The target is the bacterial UPF0235 protein DRG82_04145.

Target sequence: MDKEDEKNSIISVKVVPRSSRNQIVADDSEGVWRLKVTSPPVEGKANKAVRQYLAKCLGIAKGRVEIISGEKAKLKSVRIEGLEQKTVKRLLAEHMVKNPEVRSQNPE

Starting minibinder: SVEEEKDYSYEEQEMRHLLIRRAVNAVQNGKAKTRAELARIVRRMARKKGMTKHADFIIRIVGSNL

Structure prediction before any mutation:
């Protein structure tokens, strides 16, 4: 099991800070996941929120989620330890269906 | 790691992300089935974009399964 358990995947996420709730939405940009987080756009806080939320969505420990590029940018490359690419895509898509985006219009 | 990237500008981080994404796609699409094939693709892309200092990192991170 060691070899297969050590396969990693890398996904792209586009981070939207200051959202009303944490939420994952598929982007039509072929594999770029839009990730809404409640944290302010402060580098360390947003990155912590991304790692925590992705870990929750994937059902894995936070230490298995690492931002490997884009620390200061909206577009981030994230490494997921021990899950292959298709598994990660499937789990995120399943989470997205179970937690659909709330369509709130013109909150005043 | 995240600490290594702290020394790079916003624009450089965005270009690094693009190169990583293209490298990942090359593996996913079967254009790179070995680490040597990945290295050739990544080094060529990095040279074109003036990002050669990032090539070894990208090959290591993306090629970990190869």
């Amino acid at each position: 099991m060691d070899k297969e358990d050590e396969k990693n995947s890398i996904i792209s996420v586009k981070v939207v800070p200051r959202s009303s709730r944490n939420q994952i939405v598929a982007d039509d940009s072929e594999g770029v996941w839009r990730l809404k987080v409640t944290s302010p756009p402060v580098e360390g806080k947003a990155n912590k929120a991304v790692r925590q939320y992705l870990a929750k969505c994937l059902g894995i420990a936070k230490g298995r989620v690492e931002i490997i590029s884009g620390e200061k940018a909206k577009l981030k490359s994230v490494r997921i330890e021990g899950l292959e690419q298709k598994t990660v895509k499937r789990l995120l898509a399943e989470h997205m269906v179970k937690n659909p985006e709330v369509r709130s219009q013109n909150p005043e | 790691s995240v600490e290594e990237e702290k020394d790079y500008s916003y624009e450089e981080q965005e270009m690094r992300h693009l190169l990583i994404r293209r490298a990942v796609n090359a593996v996913q699409n079967g254009k790179a089935k070995t680490r040597a094939e990945l290295a050739r693709i990544v080094r060529r892309m990095a040279r074109k974009k003036g990002m050669t200092k990032h090539a070894d990192f990208i090959i290591r991170i993306v090629g970990s399964n190869l």

All structures and binding effects here are model predictions, so experiments might show something different.

## Round 1: H17M

What does H17M do in the binder's first helix?

Prediction: The variant is expected to be a weaker binder, so the starting design remains the incumbent. H17 rests against target S12, L75 and K76 and hydrogen-bonds to S77. The variant cannot be placed reliably, but the site may prefer a polar side chain.

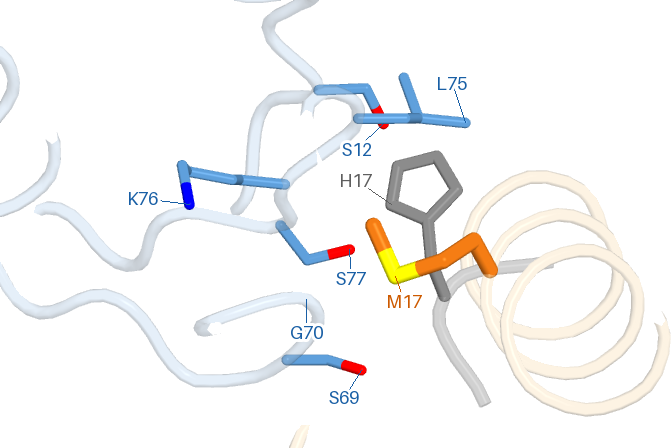
H17M, with the old side chain gray, the new one orange, and target S12, S69, G70 and L75 to S77 blue. The close-ups each come from a single predicted structure, whose polar contacts are dashed; the text counts only contacts that most of the models share.

## Round 2: F57D

How does F57D, in the third helix, fare?

Prediction: It is predicted to be strongly deleterious and is dropped. F57 makes a hydrophobic contact with target I68, whereas the variant has no dependable binding mode. A charge may suit these surroundings poorly or disturb the binder's own fold.

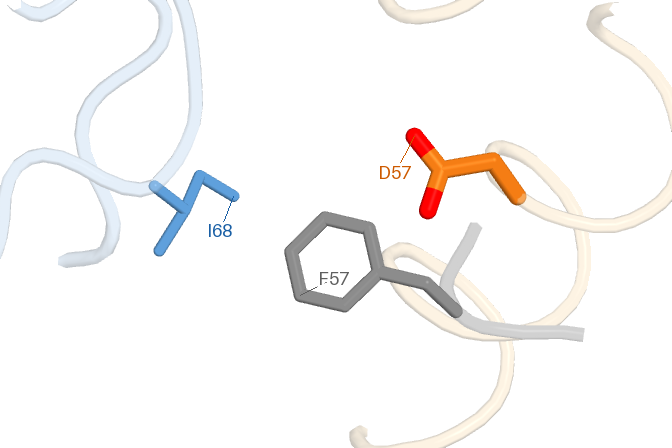
F57D beside target I68.

## Round 3: E5D

What follows from E5D, which shortens an acid in the binder's N-terminal loop?

Prediction: The edit is predicted to be beneficial and enters the incumbent. D5 keeps the hydrogen bonds to target S69 and the backbone of G70 and E71, and now lies against E71 despite their like charges.

Elsewhere, binder V2 gains contact with target I68, and binder Y8 and Q13 gain hydrogen bonds to target K72 and A73, respectively. Binder R21 loses its bond to target E30, and binder F57 leaves target I68. The shorter side chain may seat the loop more closely.

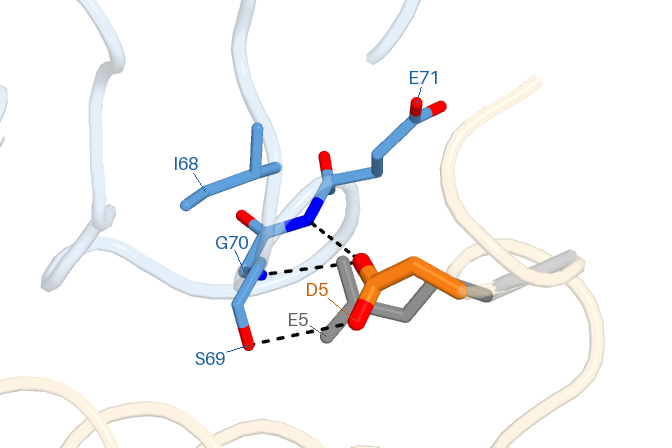
E5D with target I68, S69, G70 and E71.

## Round 4: N65L

What happens with N65L, near the binder's C-terminus?

Prediction: This is expected to be a much weaker binder, and N65 stays. The asparagine touches target K7 and hydrogen-bonds to the backbone of N8, while leucine lies against S9 instead. Binder V2 also loses target E66 and I68, suggesting that in this design the disturbance spreads.

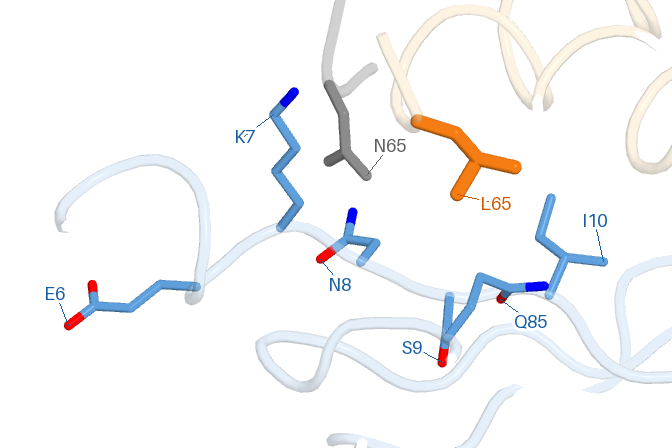
N65L with target E6 to I10 and Q85.

## Round 5: D5E+N65L

How do the two loop edits D5E+N65L behave together?

Prediction: The pair is predicted to be strongly deleterious and is discarded. E5 only grazes target I68, giving up the bonds to S69, G70 and E71, while L65 lies along target N8, S9 and I10. Binder Y8, Q13 and R16 each lose a hydrogen bond too. N65L was already costly alone, so the share due to D5E is unclear.

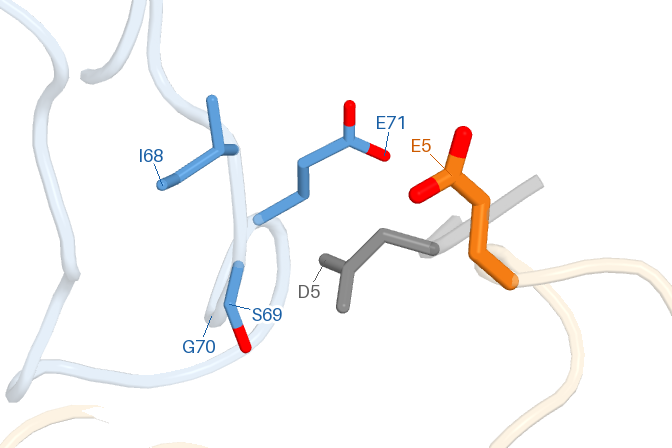
D5E with target I68 to E71.

## Round 6: R16L

What is the effect of R16L in the first helix?

Prediction: A much weaker binder is expected, and R16 is retained. Arginine hydrogen-bonds to target S69 and the backbone of I68. A leucine side chain can do neither, a plausible cause, although the variant's placement is uncertain.

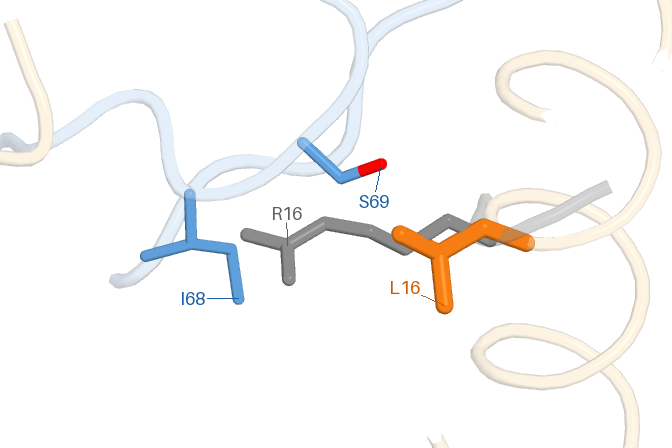
R16L beside target I68 and S69.

## Round 7: K6E

What does the charge reversal K6E do in the N-terminal loop?

Prediction: It is predicted to be strongly deleterious and is left out. K6 bonds to target K72 through its own backbone, which glutamate could also do, and no reliable complex emerges for the variant. The contacts leave this result unexplained.

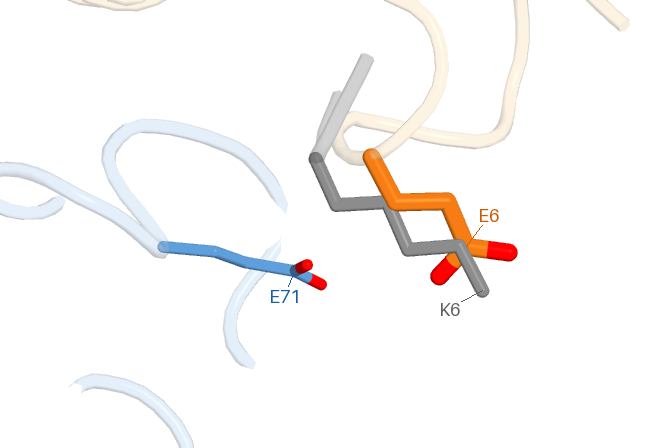
K6E near target E71.

## Round 8: D5Q

How does the same loop respond to D5Q?

Prediction: The variant is expected to be a far weaker binder, so D5 remains. Aspartate bonds to target S69, G70 and E71, while the glutamine variant finds no convincing position. This incumbent may depend on the short acid's fit.

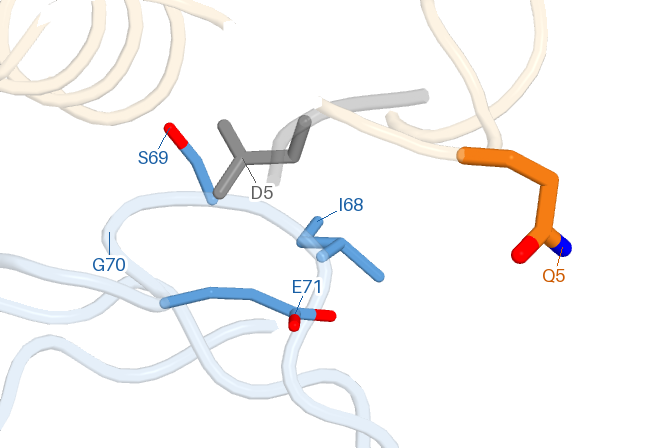
D5Q laid onto the earlier design's pose, with target I68 to E71.

## Round 9: V2A+H17S

What comes of V2A+H17S, which shrinks side chains in the N-terminal loop and first helix?

Prediction: The result is expected to be a stronger binder and becomes the incumbent. V2 sat against target E66 and I68, whereas A2 merely brushes I67, I68 and E71. S17 trades histidine's hydrogen bond to target S12 and contacts with K76 and S77 for bonds to S69 and the L75 backbone.

Binder Y10 and E14 gain contacts with target K72 and A73, respectively, while binder D5, Y8 and Q13 each lose one. Serine may let the helix settle closer, but neither edit is tested alone.

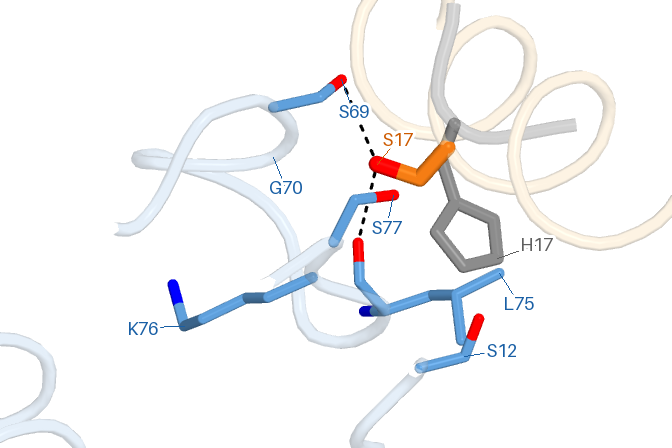
H17S with target S12, S69, G70 and L75 to S77.

## Round 10: A2E+Q13M

What does A2E+Q13M do to that loop and helix?

Prediction: The combination is predicted to be strongly deleterious and is set aside. E2 loses alanine's light contacts. Q13 lay against target G70 and K72 and bonded to the backbone of E71 and K72, but M13 only skims A73. Binder Y10 loses target K72 and binder S17 its bond to target S69, although binder R21 gains contact with target E30. Losing the glutamine amide is a likely cause, but A2E may contribute.

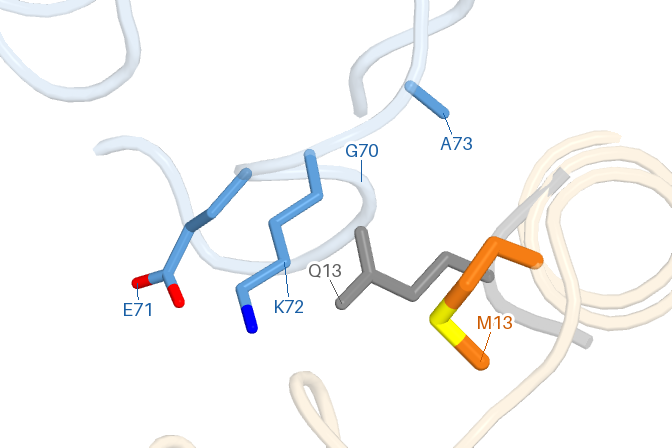
Q13M with target G70 to A73.

## Round 11: R21Q

How does R21Q, further along the first helix, turn out?

Prediction: It is predicted to be beneficial and is carried forward. R21 leaned on target S12 and V32. Q21 stays against S12 and hydrogen-bonds to its side chain and backbone, as well as to the backbone of target E30. The shorter amide, both donor and acceptor, seems to match these groups better.

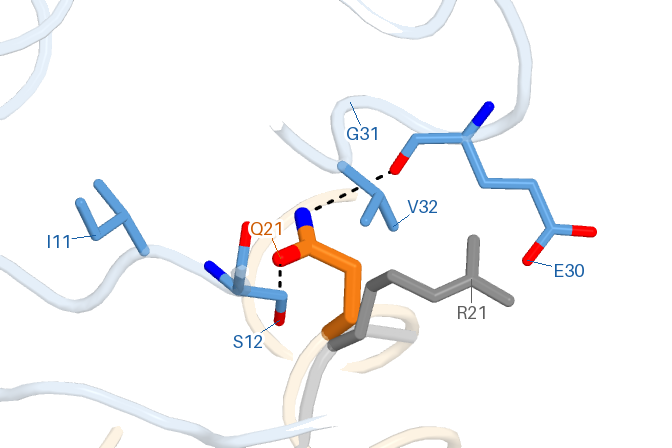
R21Q with target I11, S12 and E30 to V32.

## Round 12: V24S

What happens when V24S puts a hydroxyl one helical turn later?

Prediction: A weaker binder is expected, so V24 stays. Valine sits against target I10, while serine hardly reaches I10 or Q85. The small polar side chain probably gives up useful hydrophobic packing.

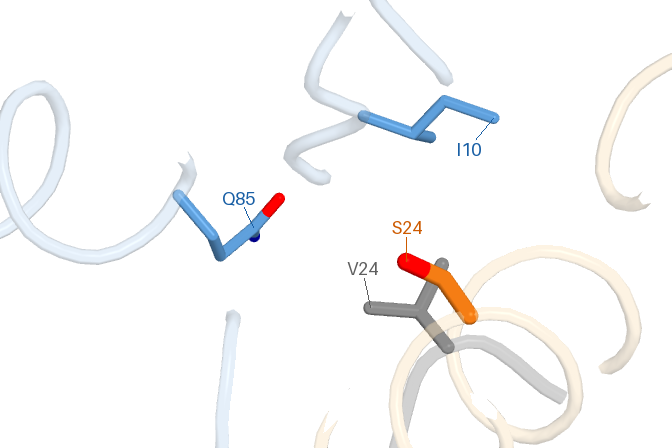
V24S near target I10 and Q85.

## Round 13: R16V

How does the first helix take R16V?

Prediction: The edit is predicted to be deleterious and is not kept. Arginine's bonds to target I68 and S69 give way to a faint touch on S69, and binder D5 loses its bond to the target E71 backbone. As with leucine, the missing reach and hydrogen bonding probably matter.

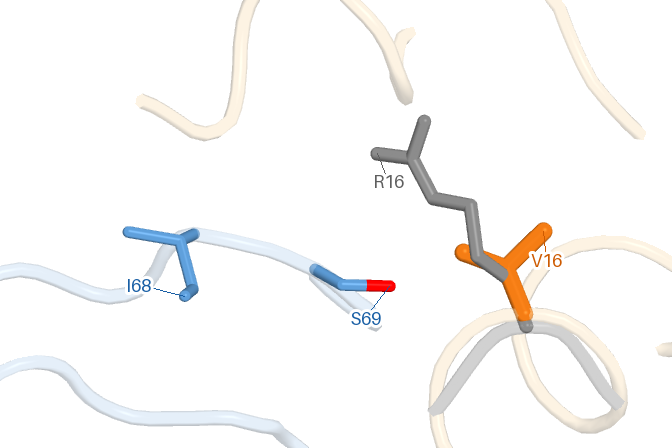
R16V beside target I68 and S69.

## Round 14: K6E

What does K6E do in the present incumbent?

Prediction: This time it is predicted to be neutral, and K6 stays. Lysine rests against target E71, and glutamate puts a like charge nearby, but the backbone bond to target K72 survives. The contrast with round 7 suggests that the intervening edits make this side chain less critical.

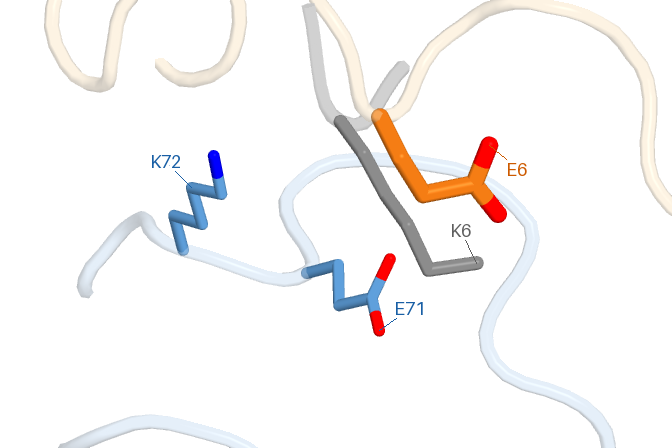
K6E with target E71 and K72.

## Round 15: N65L

How does N65L fare in the C-terminal loop now?

Prediction: Binding is expected to be about the same, and the incumbent stands. Leucine exchanges the contact with target K7 and bond to N8 for packing against S9 and I10. Unlike in round 4, nothing is lost elsewhere, which may make the trade even.

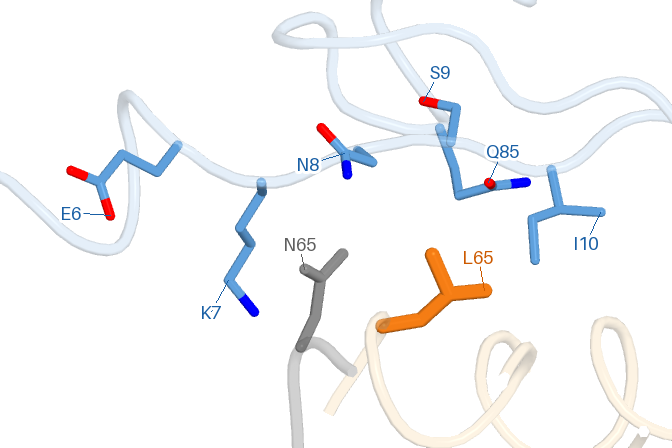
N65L alongside target E6 to I10 and Q85.

## Round 16: D5E+N65L

What about D5E+N65L on this incumbent?

Prediction: The pair is predicted to be neutral and is not adopted. E5 keeps the bonds to the target G70 and E71 backbone and adds one to S69, though it sits near E71's negative charge. L65 again meets target S9 and I10, and binder Q13 loses contact with target G70. Either acid now appears to fit.

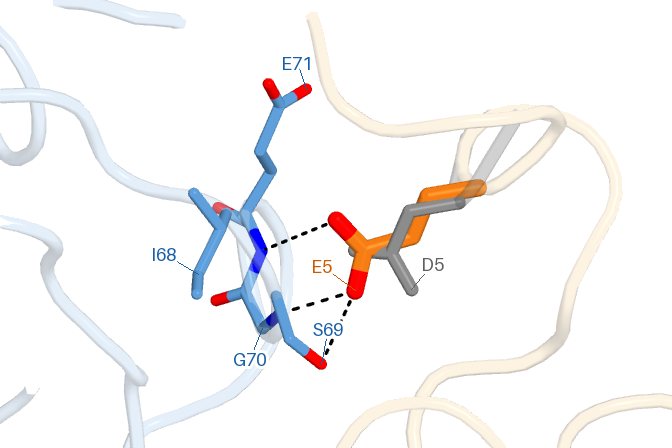
D5E alongside target I68 to E71.

## Round 17: I61K

What is the effect of I61K in the third helix?

Prediction: It is predicted to be neutral, and I61 remains. Isoleucine touches target I10 and I68, while lysine keeps only I68. Its long hydrocarbon stem may supply enough of that packing.

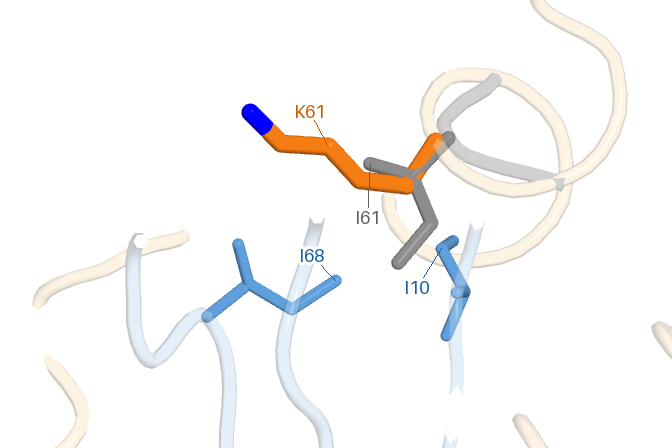
I61K with target I10 and I68.

## Round 18: D5M

What happens when D5M makes this loop position nonpolar?

Prediction: Little change in binding is expected, and the incumbent is kept. Methionine has no lasting target contact, giving up aspartate's touch on S69 and bonds to G70 and E71. The rest of the interface may now hold well enough without them.

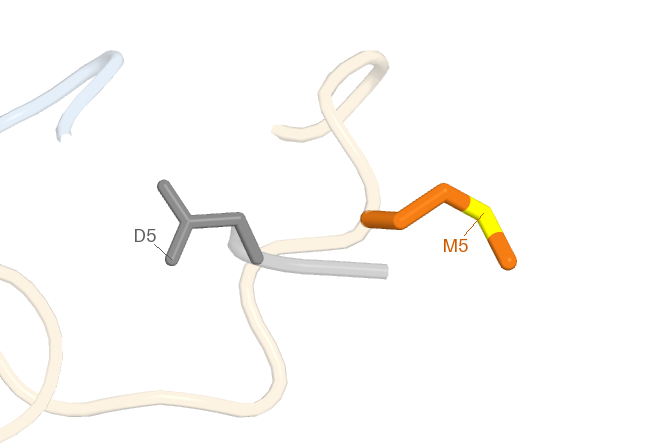
D5M with the old binder laid onto the new pose and no target residue close enough to draw.

## What the target wants

The best design carries V2A+E5D+H17S+R21Q. It has a confidently modelled interface and is expected to be a much stronger binder than the start.

Final sequence: SAEEDKDYSYEEQEMRSLLIQRAVNAVQNGKAKTRAELARIVRRMARKKGMTKHADFIIRIVGSNL

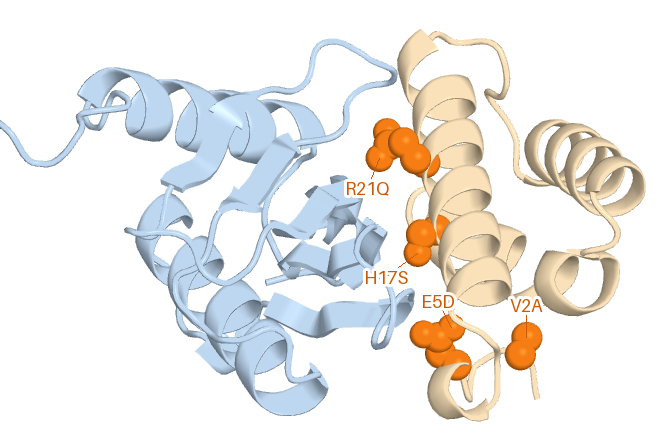
The final complex, with the target pale blue, the binder pale orange and side chains that differ from the start as orange spheres.

The predictions favor a first helix that offers hydrogen bonds, many to the target's backbone. On the binder, that means glutamine at 13 for target E71 and K72, arginine at 16 for target I68 and S69, serine at 17 for target S69 and L75, and glutamine at 21 for target S12 and E30. Support for Q13 and S17 comes from paired edits. Binder E14 and N25 add bonds to the target backbone, and binder R22 forms a salt bridge with target E30, though these three are untested.

The predictions also favor a hydrophobic side chain at binder position 24, facing target I10. They argue against nonpolar replacements at binder positions 16, 17 and probably 13, serine at 24, and aspartate at 57. Lysine is tolerated at 61. Binder loop positions 5, 6 and 65 depend on context: aspartate, lysine and asparagine are favored in the earlier designs, but the replacements tried are predicted to be neutral once V2A, H17S and R21Q are in place.